Client: The site on my target, replication factor A protein 3 from Sphaeropleales, has a loop aspartate that meets both the backbone and an arginine of my 64-residue minibinder.

The target sequence is: MNVDQPTPRVGFPQLKNYIGKTVIFVGKVETLQGQQVQMSAPDGSRVTIQAGNSTFDTQFAEVTGTVVDPMTIREESHVEFGEKFDLNLYNEFLKLSNGQYAELFYPAGFA

The starting binder is: GLKYKTFEDFLEAFQKNPVEAIINAAMAMGEKEEELDEEELKEVRKELIKMFKKAAEEAKKKKQ

Predicted complex (target, then binder):
């Protein structure tokens, strides 16, 4: 249990740095292809969600999962965000929380 | 006005739970996409980003 280190909230540019790790990804469902879901990341890039038997019922969702490669997340769970969500605003948040304010969101003193 | 009151509410929520505040803002902006044109949305988003930065700077001061 990582009580002192929150799970990273990432967009597409960060995925390559989290291979093998659990992340939280928010995006828009674009297509459903069997056990995979193609989502648009907040920056517009496409990300593949290995969803298995999980179903995505609304356009926007928050996915918690393990990064398997720079473009693919294996889903562990998701939360439906509904039909209306400003991904551009969320992308600006990601830039700040993964950039100049990263220490506020992900303190160095963990474990 | 109403924007000013919304900012103060947003700042309080951000200091309490910044992730929840951002998600709620993005949902609220998603609702406005049906009512505002692209230029209006850009201006509101820009103002919200200023609010996020201001709240983040205040949170950094509290941690010091």
């Amino acid at each position: 249990m990582n009580v002192d280190q929150p799970t990273p909230r990432v967009g597409f540019p960060q995925l390559k740095n989290y291979i093998g790790k659990t992340v939280i990804f928010v995006g828009k469902v674009e297509t459903l292809q069997g056990q995979q879901v193609q989502m648009s990341a907040p920056d517009g890039s496409r990300v593949t969600i290995q969803a298995g038997n999980s179903t995505f019922d609304t356009q926007f969702a928050e996915v918690t999962g393990t990064v398997v490669d720079p473009m693919t997340i294996r889903e562990e769970s998701h939360v439906e965000f509904g039909e209306k969500f400003d991904l551009n605003l969320y992308n600006e948040f990601l830039k700040l929380s993964n950039g100049q304010y990263a220490e506020l969101f992900y303190p160095a003193g963990f474990a | 006005g109403l924007k000013y009151k919304t900012f103060e509410d947003f700042l309080e929520a951000f200091q309490k739970n910044p992730v929840e505040a951002i998600i709620n803002a993005a949902m609220a902006m998603g609702e406005k996409e049906e009512e505002l044109d692209e230029e209006e949305l850009k201006e509101v988003r820009k103002e919200l980003i200023k609010m996020f930065k201001k709240a983040a700077e205040e949170a950094k001061k509290k941690k010091q």

Consultant: That is the target's Asp86, held by the binder's Ala26 and Arg45. Binder helices 2 and 3 also cover a hydrophobic surface that includes the target's Phe81, Phe85, Leu89, Phe93 and Phe105. All structures and outcomes here are computed predictions, not measurements.

Client: Would the binder bind better or worse after Ile22→Val + Phe52→Gln?

Consultant: Much worse, by prediction. Position 52, on helix 3, leaves the target's Leu89 and hydrogen-bonds to its Leu96 backbone, while Val22, on helix 2, still touches its Phe93. The binder shifts and loses its salt bridges to the target's Asp86 and Lys84. A polar glutamine may suit this oily surface poorly, though either mutation could be responsible.

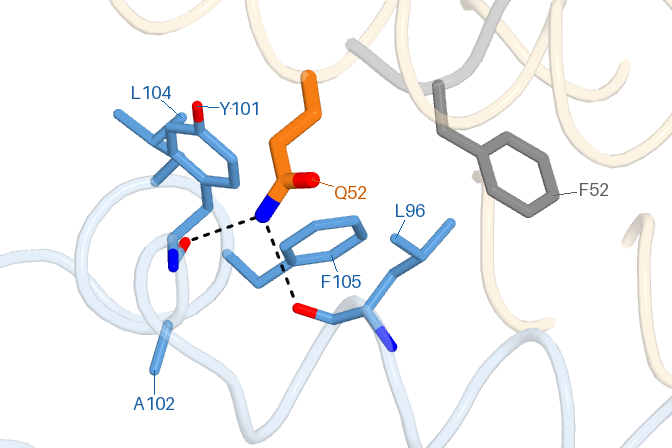
Phe52→Gln near the target's Leu96, Tyr101 and Phe105, with the old binder overlaid on the new pose (old side chain gray, new orange, target blue). Each close-up shows one of several predicted models, with close polar atoms joined by dashes; the text goes by what most predictions agree on, which may be fewer bonds.

Client: Is the binder improved by Met29→Leu + Phe52→Met?

Consultant: It appears so in the predictions, and this becomes the current lead. Met52 trades the target's Leu89 for Glu92 and Phe93; Leu29, on helix 2, also leaves Leu89 but stays against Asp86. The binder's Phe14 and Ile22 gain hydrophobic contacts. Flexible methionine may let the helices settle better, but the credit belongs to the pair.

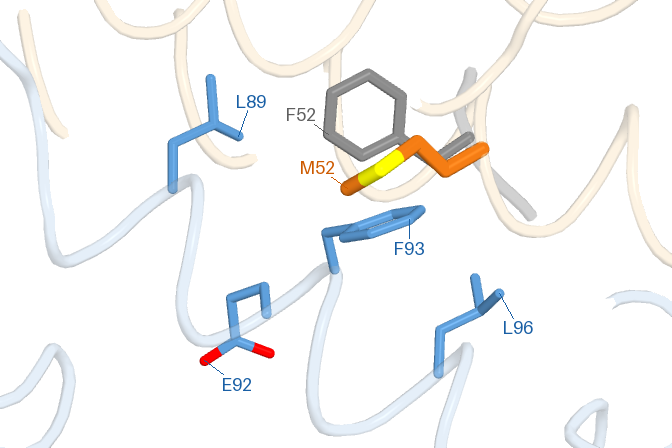
Phe52→Met beside the target's Leu89, Glu92 and Phe93.

Client: Is Arg45→Gly + Met52→Leu worth synthesizing for tighter binding?

Consultant: No, it is predicted to bind worse. Leu52 keeps methionine's partners and adds the target's Leu96, but Gly45 gives up the salt bridge to Asp86 and the packing against Asn88 and Leu89. Glycine can also destabilize helix 3, so I suspect that mutation more.

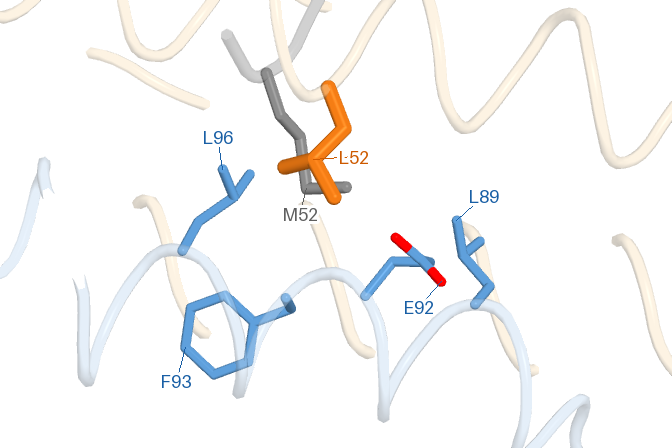
Met52→Leu among the target's Leu89, Glu92, Phe93 and Leu96.

Client: Would Ala59→Val bind any differently from the current lead?

Consultant: Essentially no differently, as modelled. Either side chain, late in helix 3, rests on the target's Leu104, and the extra bulk brings no apparent benefit. Ala59 stays.

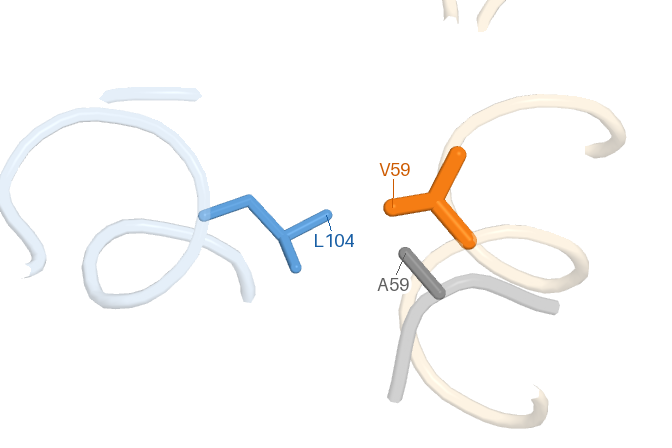
Ala59→Val next to the target's Leu104.

Client: Evaluate Val19→Glu + Met52→Arg against the current lead.

Consultant: Its predicted binding falls far short. Glu19, on helix 2, turns a packing contact with the target's Arg9 into a salt bridge, but Arg52 leaves Glu92 and Phe93 for the Leu104 backbone. The binder shifts, and its Arg45 and Leu48 come off the target's Leu89. Charges may be costly so near hydrophobic surface.

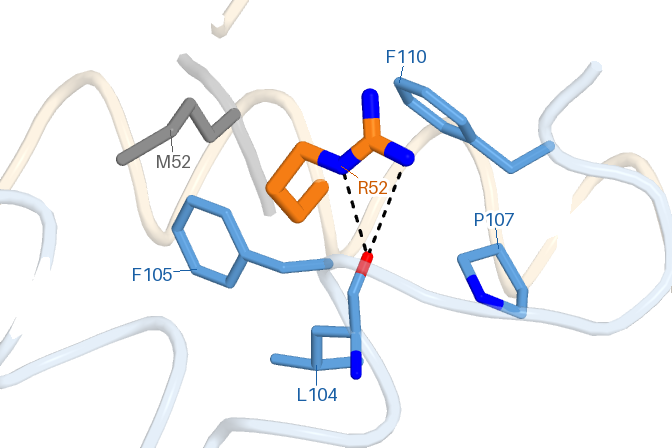
Met52→Arg near the target's Leu104, Phe105 and Phe110, with the old binder overlaid on the new pose.

Client: Better or worse after Pro18→Glu + Met52→Trp?

Consultant: Worse, the predictions suggest. Trp52 reaches the target's Leu96, Tyr101 and Phe105, yet the binder's Phe14 loses Phe93. Glu18, early in helix 2, puts a charge where proline lay against Phe105. Either that charge or tryptophan's bulk could be the cost.

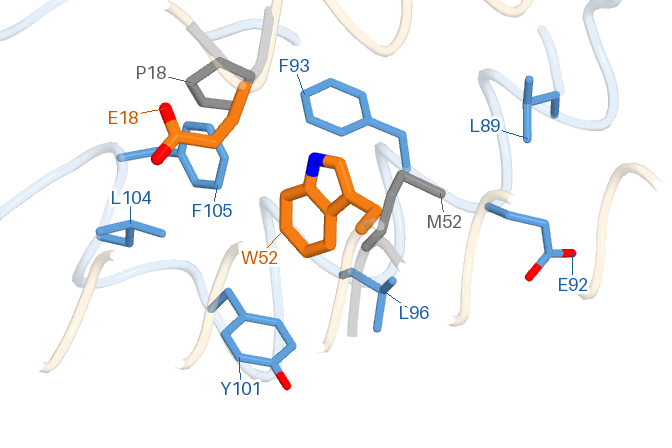
Pro18→Glu + Met52→Trp around the target's Phe93, Leu96, Tyr101 and Phe105.

Client: Is the binder improved by Ala25→Arg + Ala26→Leu?

Consultant: It appears not; predicted binding worsens sharply. On helix 2, Ala25 only grazed the target's Leu89, and arginine finds no lasting partner. Leu26 reaches Leu89 and Tyr90 but loses the backbone hydrogen bond to Asp86, which may need a small side chain to allow close approach.

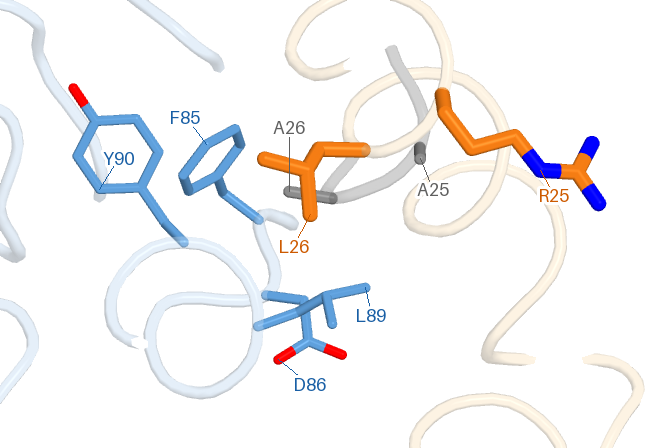
Ala25→Arg + Ala26→Leu by the target's Phe85, Asp86, Leu89 and Tyr90.

Client: Is Glu31→Phe + Glu33→Ile worth making?

Consultant: No, expect much weaker binding. The binder's Glu31 lay against the target's Lys84, with Glu33 at its fringe. Replacing both acids plausibly removes a helpful attraction, but the variant has no reliable predicted placement, so I cannot describe new contacts.

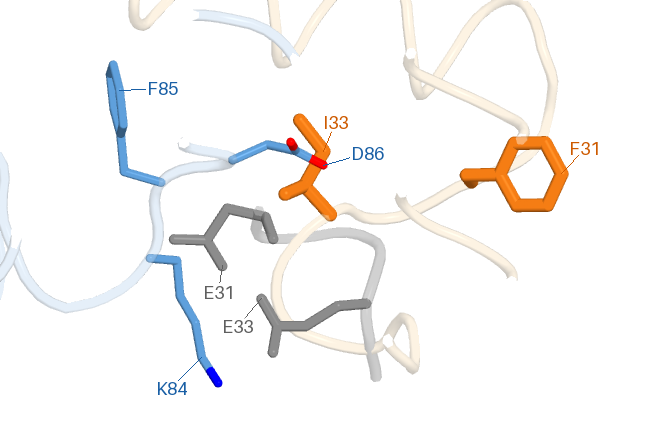
Glu31→Phe + Glu33→Ile overlaid on the earlier pose, near the target's Lys84 and Asp86.

Client: Would Met27→Lys bind any differently?

Consultant: Yes, more strongly by prediction, making it the current lead. Like methionine, this helix 2 lysine lies against the target's Phe81 and Phe85. Its hydrocarbon stem can cover the rings while its charged tip may stay in water, but the unchanged contacts don't explain the gain.

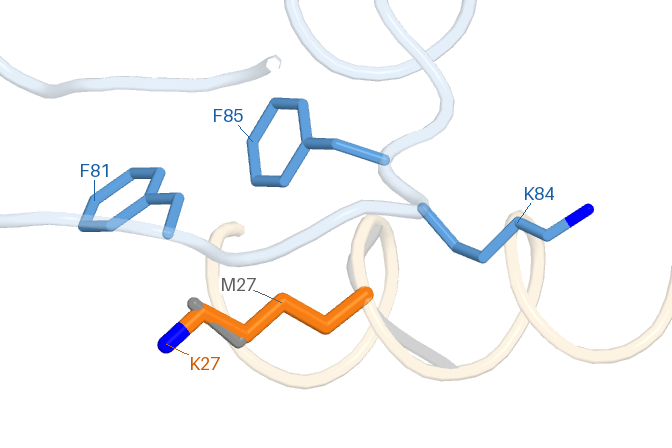
Met27→Lys beside the target's Phe81, Lys84 and Phe85.

Client: Evaluate Leu36→Met.

Consultant: It probably matches the current lead in predicted binding. Neither side chain in this binder loop keeps contact with the target, and Leu36 stays.

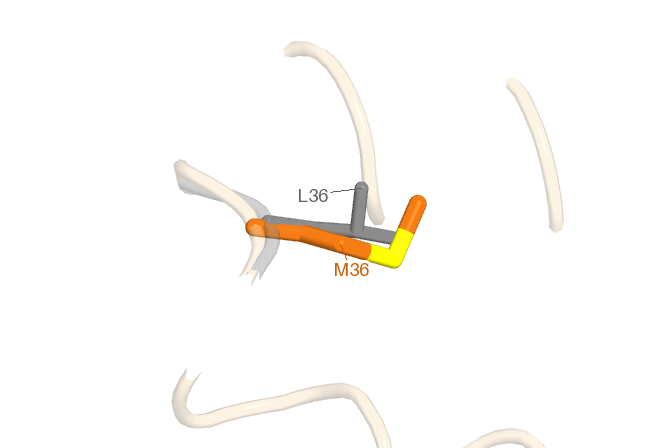
Leu36→Met, with no target residue close enough to draw.

Client: Better or worse after Ile22→Ser?

Consultant: Neither; predicted binding is similar, so Ile22 stays. Serine keeps the target's Phe93 but loses Leu89 and Tyr90. The binder's Val19 picks up Phe93 and Met52 picks up Leu89, perhaps compensating.

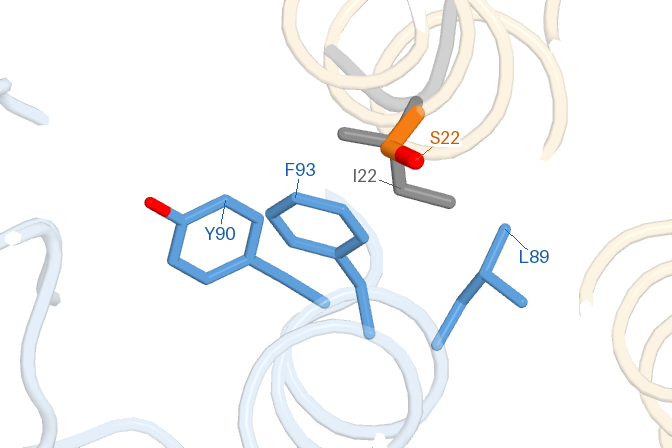
Ile22→Ser facing the target's Leu89, Tyr90 and Phe93.

Client: Is the binder improved by Val19→Ile + Asp37→Ser?

Consultant: It appears not; the prediction hardly changes, and neither is kept. Ile19 adds the target's Phe93 to its Arg9 contact, while the binder's loop position 37 stays clear of the interface.

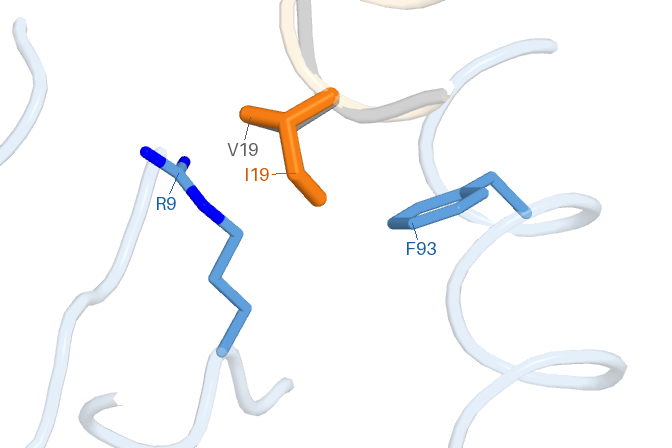
Val19→Ile near the target's Arg9 and Phe93.

Client: Is Val19→Ile + Ala59→Val worth synthesizing?

Consultant: No, its predicted binding is worse. Ile19 extends to the target's Phe93 and Phe105, and Val59 stays on Leu104. The binder's Phe14 and Ile22 lose contacts, but they also did with Ala59→Val alone, at no apparent cost, so the cause is unclear.

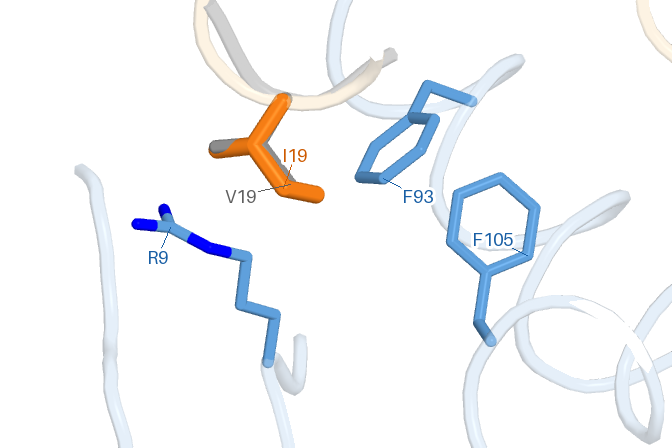
Val19→Ile with the target's Arg9, Phe93 and Phe105.

Client: Would Ala26→Gln + Ala56→Phe bind any differently?

Consultant: Yes, more weakly, as modelled. Gln26 hydrogen-bonds to the target's Asp86, but the backbone-to-backbone bond is gone. Phe56, on helix 3, spreads from the target's Tyr101 across neighboring hydrophobic residues. The binder shifts, and its Pro18, Val19 and Ile22 lose partners, suggesting too much bulk at one or both positions.

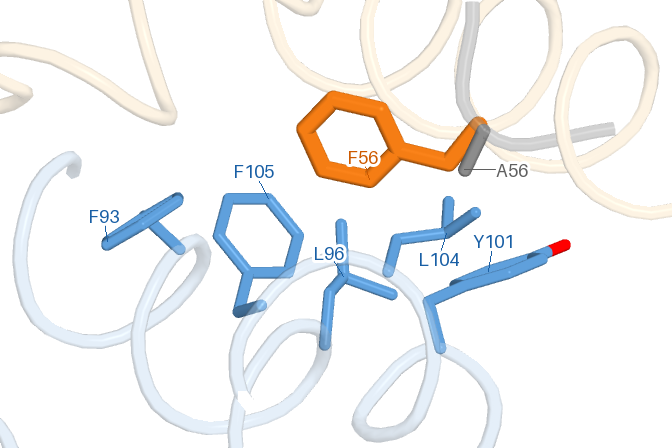
Ala56→Phe among the target's Phe93, Leu96, Tyr101, Leu104 and Phe105.

Client: Evaluate Val19→Ile alone.

Consultant: It is predicted to match the current lead, so Val19 stays. Isoleucine again adds the target's Phe93 to Arg9 without benefit. Its earlier decline alongside Ala59→Val may therefore reflect the combination.

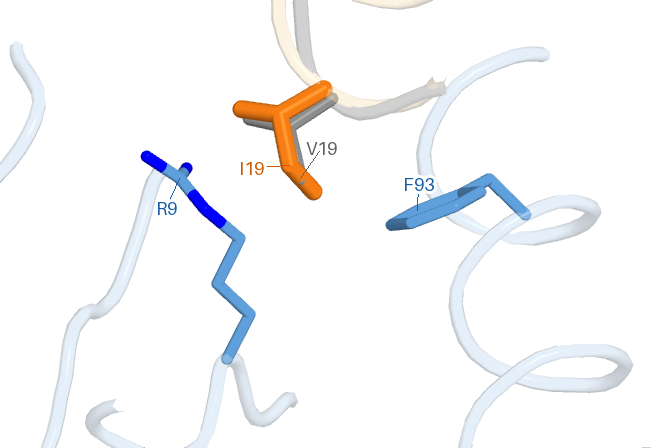
Val19→Ile between the target's Arg9 and Phe93.

Client: Better or worse after Ile23→Val?

Consultant: Neither, according to the predictions. The shorter side chain on helix 2 still reaches the target's Phe81, so the extra carbon seems dispensable. Ile23 stays.

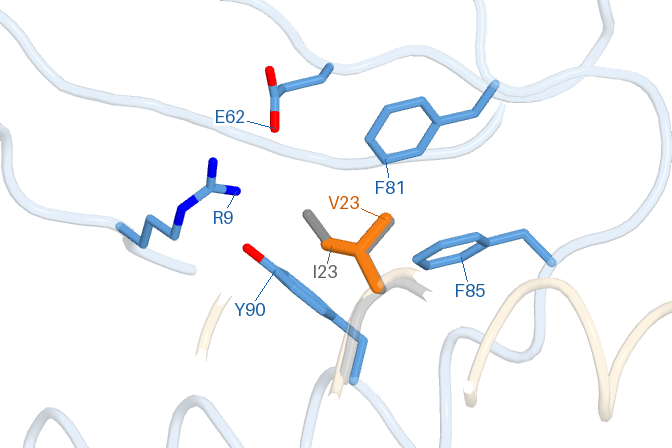
Ile23→Val near the target's Phe81, Phe85 and Tyr90.

Client: Is the binder improved by Arg45→Met + Lys60→Glu?

Consultant: It appears not; predicted binding drops steeply, and the binder can no longer be placed reliably. Methionine cannot replace arginine's salt bridge to the target's Asp86. Lys60, on helix 3, only brushed the target's Leu104, so the lost arginine is the likelier cause, though neither mutation is isolated.

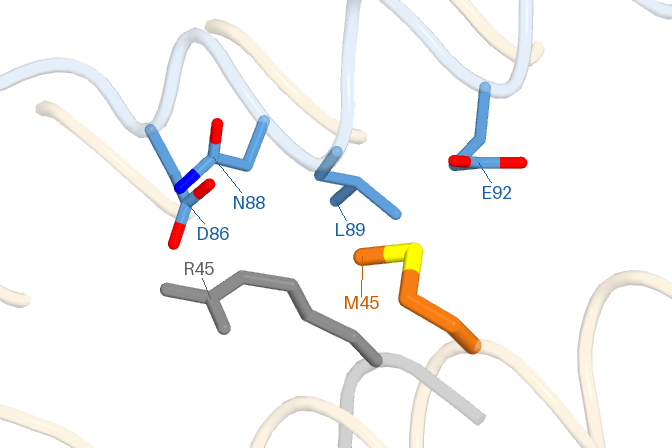
Arg45→Met overlaid on the earlier pose, near the target's Asp86, Asn88 and Leu89.

Client: Which design comes out best overall?

Consultant: The one carrying Met27→Lys + Met29→Leu + Phe52→Met, predicted to bind better than the start, with a confidently modelled interface.

Its sequence is: GLKYKTFEDFLEAFQKNPVEAIINAAKALGEKEEELDEEELKEVRKELIKMMKKAAEEAKKKKQ

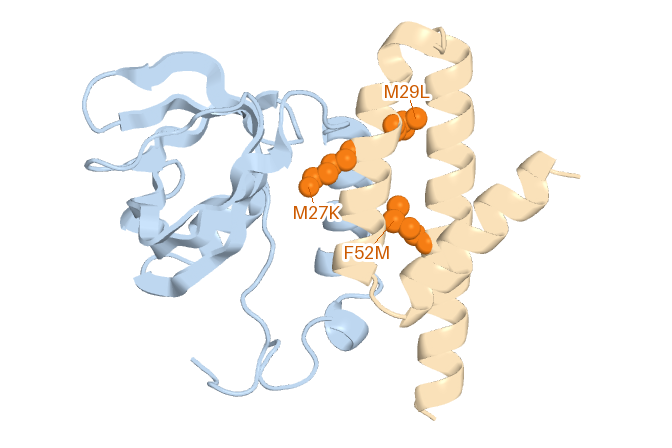
The final complex, target pale blue and binder pale orange, with side chains that differ from the start as orange spheres.

Client: What does this target want from a binder?

Consultant: The predictions favor meeting the target's Asp86 with an arginine at binder position 45 and a small residue at 26, whose backbone can bond to it. They favor binder acids at 31 and 34 by the target's Lys84, and lysine over methionine at 27, against Phe81 and Phe85.

Across the target's Leu89, Phe93, Tyr101, Leu104 and Phe105, they favor modest hydrophobic side chains, including the binder's Pro18, Leu48, Ala56 and Met52, the last together with Leu29. Binder positions 19, 22, 23 and 59 tolerate some single substitutions without gain.

They argue against removing Arg45, enlarging Ala26, making the acidic patch hydrophobic, or placing polar or very bulky residues at 52, although each of those warnings comes from paired mutations.